# Side-chain edits to a minibinder against a Microbacteriaceae DUF222 protein

The binder, an 83-residue minibinder with three helices, covered a broad surface on a DUF222 domain-containing protein from Microbacteriaceae. That surface comprised a largely nonpolar helical patch, a neighboring loop bearing a tryptophan, and an acidic helix near the C terminus. All structures and changes in binding described here were computed, and none was measured.

Target sequence: MIAVAQIIRDNRRVIARTLREEAGVGLSDLGDGLSWGEAKILIEEYASDPATHYGAELAGWSYPASTRELITLVATIRDEKAVKKLMPWALQTKTGPKATPDEVATAEAELEADIVFSS

Starting binder: HHLKSKKRSRKLKFLRRLRRLLKSLKQNIKDIDDDDKEEKKEYKNNSKRVMKIFLDYAEENGILSKKEAKNYLKKAIKVIDNA

Structure prediction before any mutation:
Amino acid sequence: MIAVAQIIRDNRRVIARTLREEAGVGLSDLGDGLSWGEAKILIEEYASDPATHYGAELAGWSYPASTRELITLVATIRDEKAVKKLMPWALQTKTGPKATPDEVATAEAELEADIVFSS
Amino acid sequence: HHLKSKKRSRKLKFLRRLRRLLKSLKQNIKDIDDDDKEEKKEYKNNSKRVMKIFLDYAEENGILSKKEAKNYLKKAIKVIDNA
């Protein structure tokens, strides 16, 4: 519970923008039309989605980009060297808590599970 | 120690992004009508290009080893081709 309120305080502008653009709600709706539980769910989902402004900022991307926008970029720009320079990914990390080996192993297992069920 | 922890944090974030990207690509391919064979094929080819560029970025920046990036690319190609 403390984490959601602290996350909002530390990232107020980008979370406010993301909530408005993606869910049509504002921070003023907390406790009055947007429960704290629902806000936590939305913020966590957007944090992992670099097509949202909050997700892109956390990913260190130069701009938010959806999967379809990435496809459009590679379809439009066939020069591989040129398209690599235009990708949103950048080496900028806002470091939260340090990752543990267990967290990495879990992420690897989740990816592998999705691959197996998709093959 | 500090450098290893930073690499681990970057790897965790990358793997989560890779998983989300692959799931989204698969879903978008599935949403293309099977009767639109050329559109589906072109989307698959472009999906492989996005995946290769993303995994090349991970290798070039030390987030994944060459072996890891190659293995994930092979697996992603299978998922895309079978979607």
């Amino acid at each position: 519970m403390i984490a959601v309120a602290q996350i909002i305080r530390d990232n107020r502008r980008v979370i406010a923008r993301t909530l408005r653009e993606e869910a049509g709600v504002g921070l003023s709706d907390l406790g009055d039309g947007l429960s704290w539980g629902e806000a936590k769910i939305l913020i966590e989902e957007y944090a992992s989605d670099p097509a949202t402004h909050y997700g892109a900022e956390l990913a260190g991307w130069s701009y938010p980009a959806s999967t379809r926008e990435l496809i459009t970029l590679v379809a439009t720009i066939r020069d591989e060297k040129a398209v690599k320079k235009l990708m949103p990914w950048a080496l900028q990390t806002k470091t939260g808590p340090k990752a543990t080996p267990d967290e990495v192993a879990t992420a690897e297992a989740e990816l592998e599970a999705d691959i197996v069920f998709s093959s | 120690h500090h450098l290893k922890s930073k690499k681990r944090s970057r790897k965790l974030k990358f793997l989560r992004r890779l998983r989300r990207l692959l799931k989204s690509l698969k879903q978008n391919i599935k949403d293309i009508d099977d009767d639109d064979k050329e559109e589906k094929k072109e989307y698959k080819n472009n999906s492989k290009r996005v995946m290769k560029i993303f995994l090349d970025y991970a290798e070039e920046n030390g987030i994944l080893s060459k072996k890891e990036a190659k293995n994930y690319l092979k697996k992603a190609i299978k998922v895309i081709d079978n979607a």

Binder helix 1 touched both the acidic helix and the nonpolar patch, helix 2 lay against that patch and target W89, and helix 3 met the target's C-terminal end. Every edit was made in the binder, on the running best, which at first was the starting sequence.

## Helix 1 and its neighbors on helix 2

L12Y+L22A+N28L had no appreciable effect on predicted binding. In a shifted pose, Y12 lost the leucine's packing on target A99, E103 and V104, while L28 touched target T67 as well as R68. Binder position 22 had only grazed the target, so alanine there gave up little.

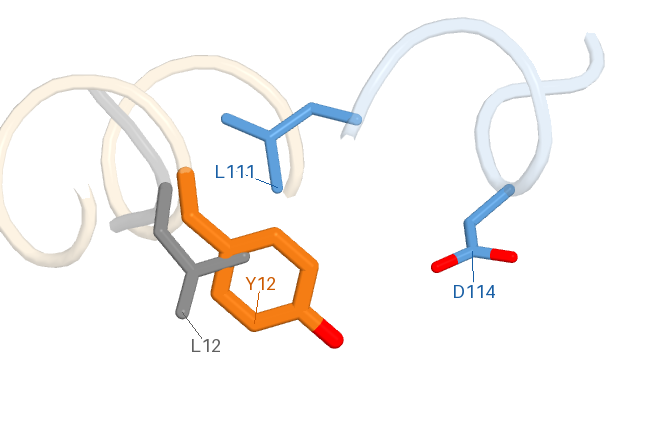
L12Y near target L111 and D114, with the old binder laid onto the new pose; in close-ups the old side chain is gray, the new one orange and target residues blue. The close-ups each come from a single predicted structure, whose polar contacts are dashed; the discussion ignores those that don't recur across predictions.

For L21I+S24I+Y43L, predicted binding was far lower. No reliable pose emerged, so the new contacts were unknown. S24 had hydrogen-bonded to target T67, which isoleucine cannot do, Y43 had rested on target I71, and L21 had brushed target T67 and L70. No single edit could be blamed.

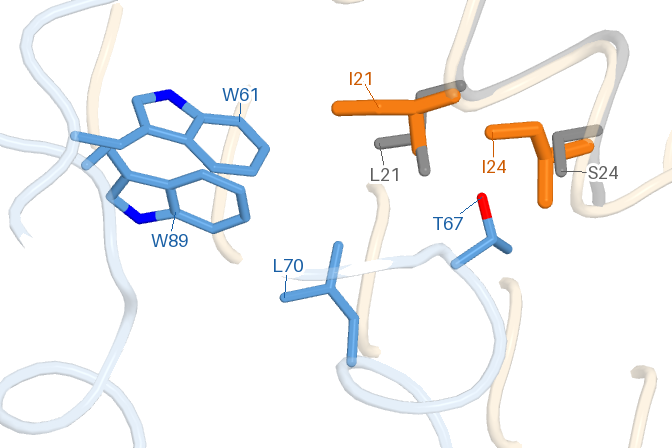
S24I and L21I with target W61, T67, L70 and W89, the mutant laid onto the earlier design's pose.

R8L+Y43M+N46L was modelled as little changed from the running best. L8 still lay against target A99, P101 and V104, but lacked the arginine's hydrogen bond to the A99 backbone. M43 kept the contact with target I71, and L46 those with I71, V74 and A75. Greasier side chains evidently added little in this combination.

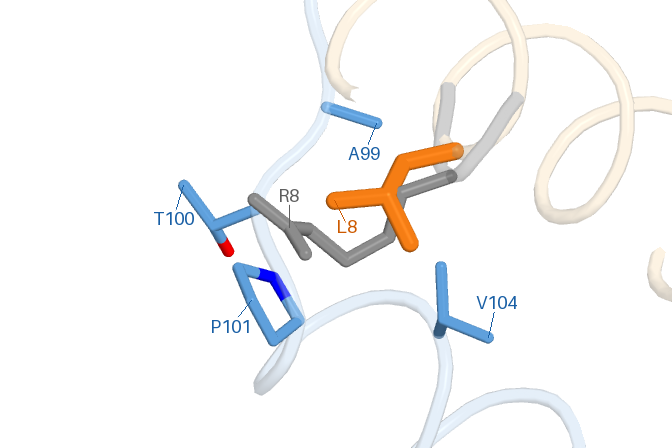
R8L with target A99, T100, P101 and V104.

With K23P+N28Q+N46W, the binder's predicted hold became much looser. P23 traded target D114 for V116, and binder R19 lost its salt bridge to D114. Q28 added a hydrogen bond to target T67, and W46 touched the same residues as the asparagine. Proline, which lacks a backbone amide hydrogen, may have disrupted helix 1, although the bulky tryptophan could also have contributed.

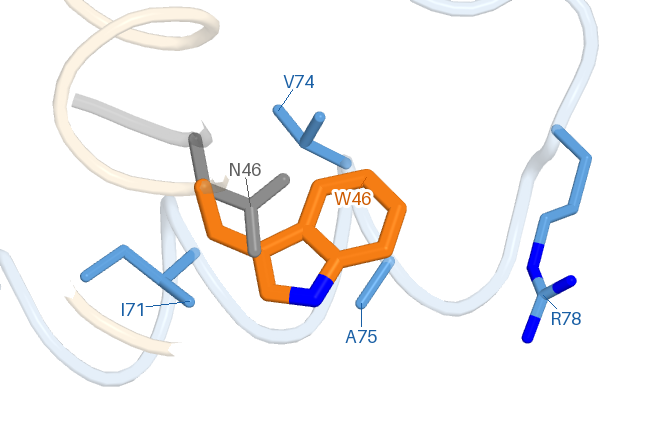
N46W with target I71, V74, A75 and R78.

The K23Q mutant's affinity was estimated to be close to that of the running best. Glutamine hydrogen-bonded to target D114, which the lysine had leaned on. A positive charge therefore seemed unnecessary here, at least with a helix-friendly replacement.

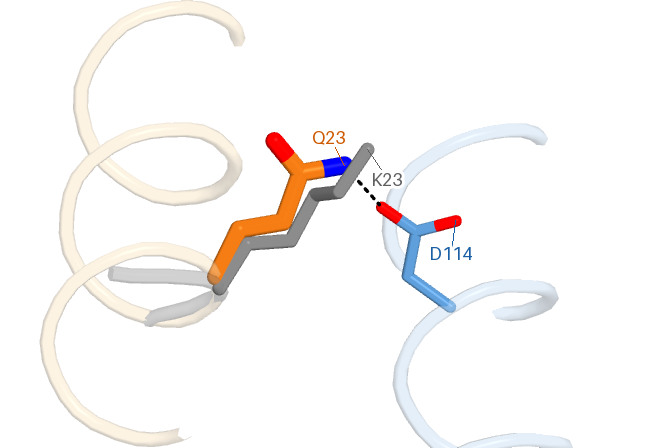
K23Q with target D114.

## The loops around target W89 and A99

Introducing S5D+R8Y+F54L was predicted to lower binding. D5 lost the serine's marginal contact with target K98, and Y8 stayed on target A99, P101 and V104 without the backbone hydrogen bond. L54 still met target W89, but leucine lacks phenylalanine's broad aromatic face. Since an earlier mutant had tolerated losing R8, position 54 was a plausible, unproven cause.

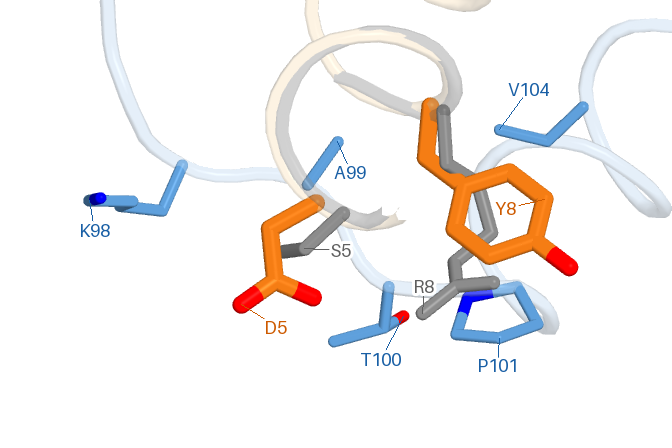
R8Y and S5D with target K98, A99, T100, P101 and V104.

R8F+R20P+F54V was strongly unfavorable in the prediction. R20 had formed salt bridges with target E45 and D49 and hydrogen bonds with S48, whereas P20 only grazed S48 and put a proline inside helix 1. F8 kept the arginine's packing but not its hydrogen bond, and V54 offered target W89 a smaller partner. These costs could not be separated.

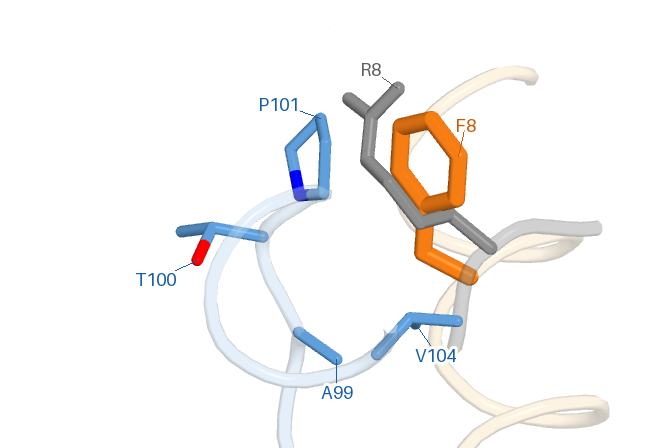
R8F with target A99, T100, P101 and V104.

## The edges of the interface

For L25A, computed binding held steady. Alanine scarcely reached target T67 and I71, which the leucine had covered. Binder L21 settled against T67 and binder N28 gained a hydrogen bond to target R68, perhaps compensating.

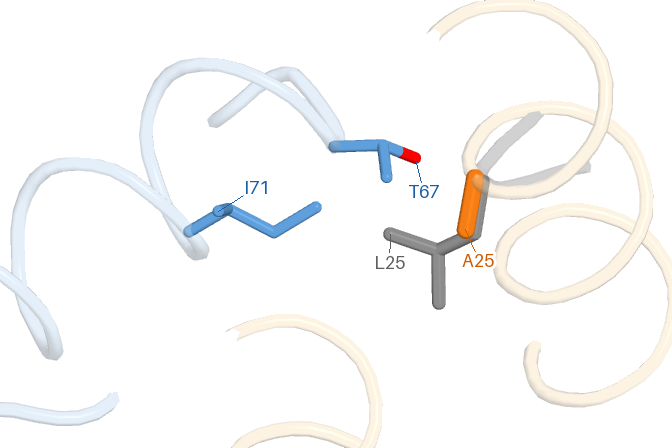
L25A with target T67 and I71.

S5W brought no clear predicted change from the running best. Where serine had skimmed target K98, tryptophan lay across target A99, T100 and P101. Binder R8 lost its contacts with A99 and T100, suggesting that one side chain had merely displaced another.

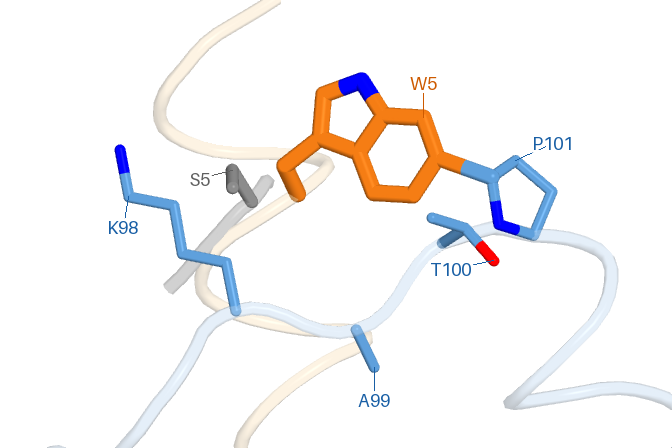
S5W with target K98, A99, T100 and P101.

With R8A+L12Y+K75H, the modelled hold was neither tighter nor looser. A8 gave up the arginine's contacts with target A99 through P101 and V104, and Y12 moved to target A107. H75 touched target F117 in place of the lysine's salt bridge to E112 and packing on I115. None of the three original side chains appeared essential.

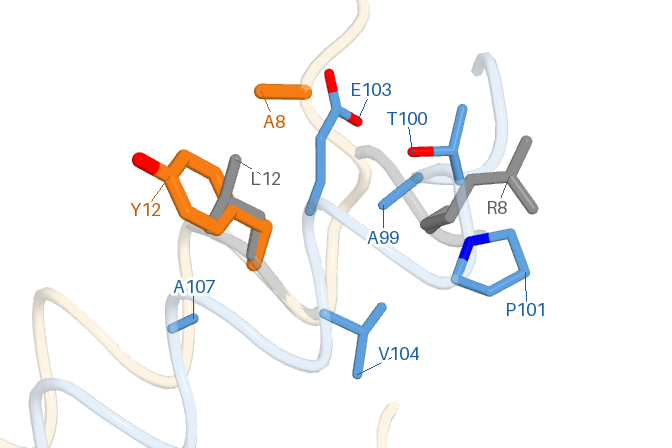
L12Y and R8A with target A99, T100, P101, E103, V104 and A107.

The R19Y mutant's estimated affinity was near that of the running best. The arginine's salt bridges to target E110 and D114 disappeared, and tyrosine only brushed target V116. The pose shifted, bringing binder L15 onto target L111. Salt bridges often contribute little when exposed to water, which may have applied here.

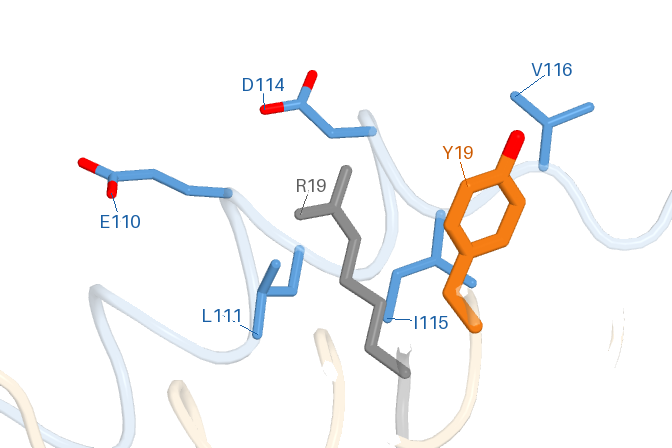
R19Y with target E110, L111, D114, I115 and V116.

## Helices 2 and 3

Introducing Y43W left predicted binding intact. The larger ring kept the contact with target I71 and reached target R68, but binder N28 lost its own contact with R68. The site apparently had room for extra bulk without rewarding it.

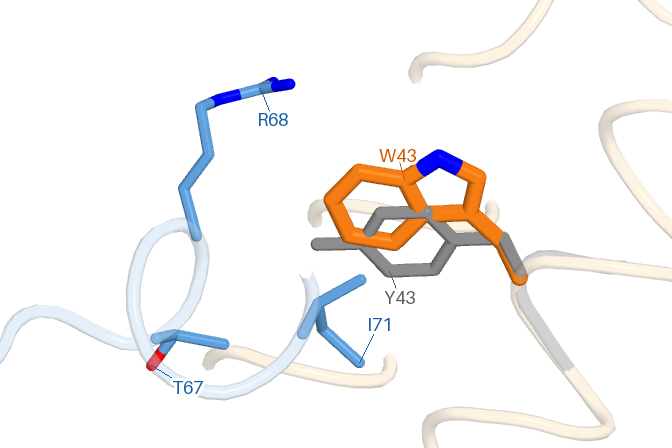
Y43W with target T67, R68 and I71.

F54V alone was predicted to be highly unfavorable. Valine still touched target W89, so the mere presence of a contact did not explain the drop. A short, β-branched residue probably filled the space poorly and suited the helix less well. This edit could have accounted for the loss in R8F+R20P+F54V, leaving the cost of R20P unknown.

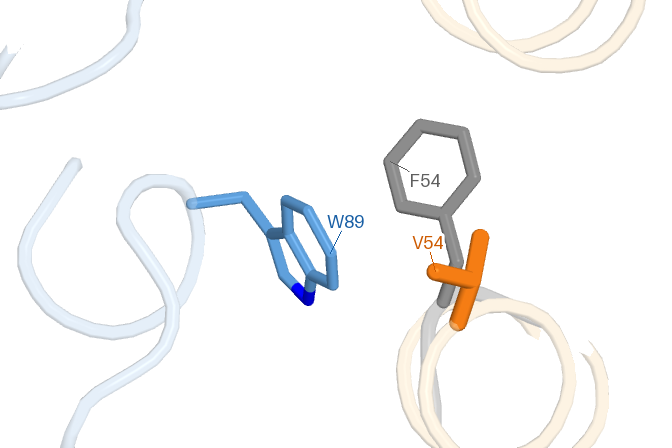
F54V with target W89.

For S5Q+Y72H+K75N, predicted binding stayed about level. None of the new side chains held a lasting contact with the target. Y72's packing on target L111 was lost, as were K75's contacts with E112 and I115, suggesting that these helix 3 positions carried little of the interface.

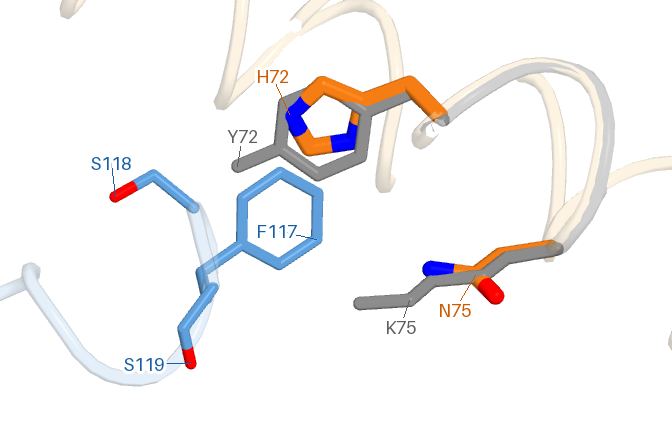
Y72H and K75N near target F117, S118 and S119, with the old binder laid onto the new pose.

## The region around target T67

S24E was a predicted improvement and became the running best. Glutamate kept the serine's hydrogen bond and packing with target T67, while binder L21 gained contact with T67 and binder N28 a hydrogen bond to target R68. E24 also came near the like-charged target D49, so the contacts did not fully explain the gain. Glutamate's greater preference for helices may have helped.

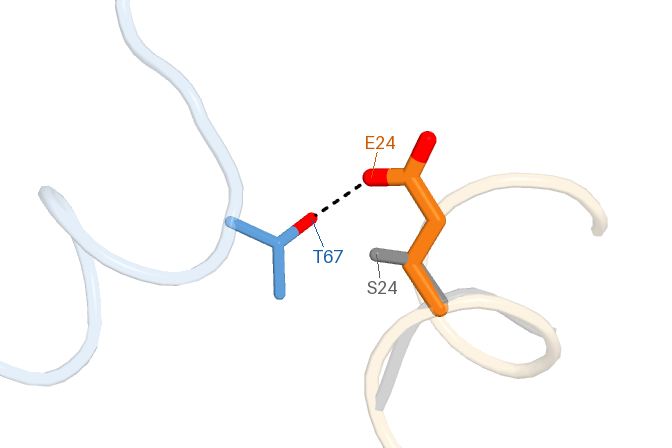
S24E with target T67.

Adding R17I+N28D+N46D tightened the predicted hold, and all three edits were carried forward. D28 turned a hydrogen bond with target R68 into a salt bridge and took over the hydrogen bond to target T67 from binder E24. D46 kept its packing on target I71, V74 and A75 and added a salt bridge to R78. I17 gave up the arginine's backbone hydrogen bonds to target A47 and G55 and its contact with P50, but lay against A59 and W61, with binder L21 joining it on W61. Both charge pairing and nonpolar packing plausibly contributed, though neither was isolated.

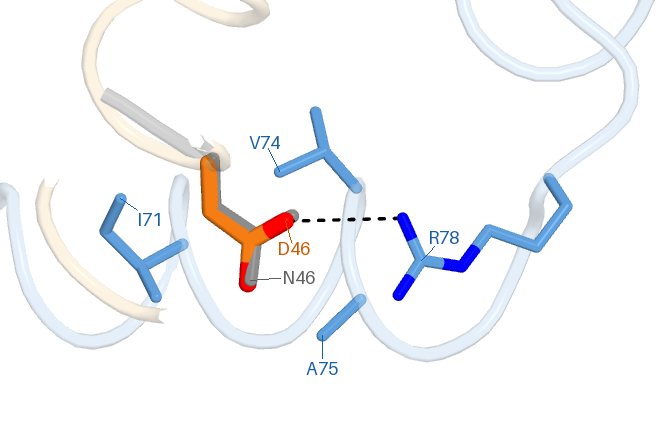
N46D with target I71, V74, A75 and R78.

## The loop from target W89 to A99

The K6Q+K13L+Y57W mutant's affinity was estimated to be higher than that of the running best, which it replaced. Q6 reached target T95, where the lysine had made no lasting contact. L13 stayed on target A59 but lost a hydrogen bond to the T95 backbone. W57 kept the tyrosine's packing on target W89, added packing on Q92, and hydrogen-bonded to the W89 backbone instead of Q92. Binder S9 and R10 also engaged T95, suggesting that the edits together seated this loop more closely.

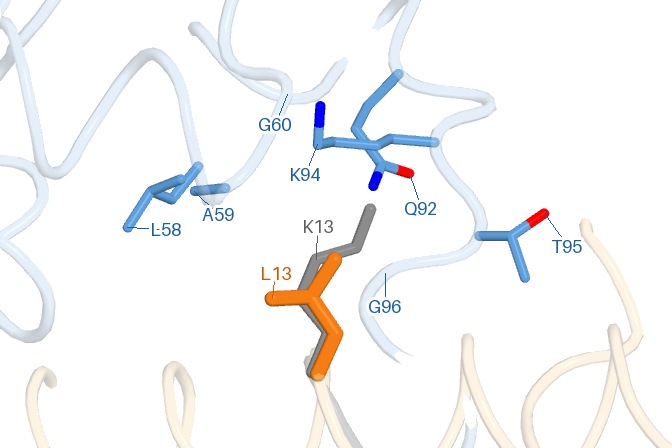
K13L with target L58, A59, G60, Q92, K94, T95 and G96.

## What the target favored

The best design overall carried K6Q+K13L+R17I+S24E+N28D+N46D+Y57W. It was predicted to bind far better than the starting binder, with a confidently modelled interface.

Final binder: HHLKSQKRSRKLLFLRILRRLLKELKQDIKDIDDDDKEEKKEYKNDSKRVMKIFLDWAEENGILSKKEAKNYLKKAIKVIDNA

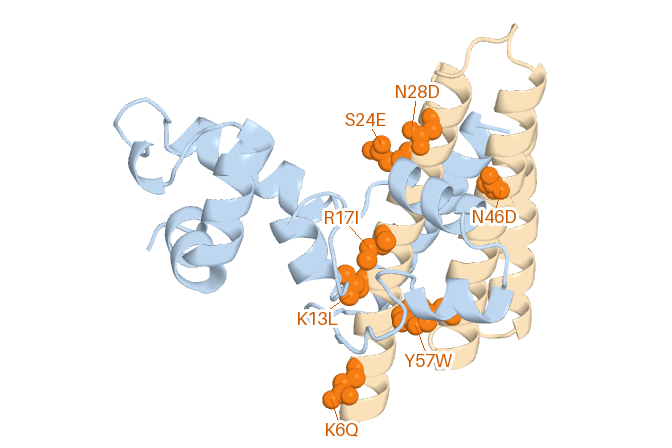
The whole final complex, with the target pale blue, the binder pale orange and side chains that differ from the start as orange spheres.

The predictions most clearly favored keeping phenylalanine at binder position 54, against target W89, and they favored glutamate over serine at 24, beside target T67. Evidence from grouped edits supported aspartates at 28 and 46, facing target R68 and R78, aliphatic residues at 13 and 17 over target A59 and W61, tryptophan at 57 beside target W89 and Q92, and glutamine at 6 near target T95. Binder R20 retained its salt bridges, and V50 and I53 their nonpolar packing, though their individual worth was not established.

Binder positions 5, 8, 12, 19, 23, 25, 72 and 75 each accepted at least one replacement with little predicted change, and added bulk at 5 or 43 earned nothing. The predictions argued against a smaller aliphatic residue at 54 and, less conclusively, against proline within helix 1 and the combination L21I+S24I+Y43L.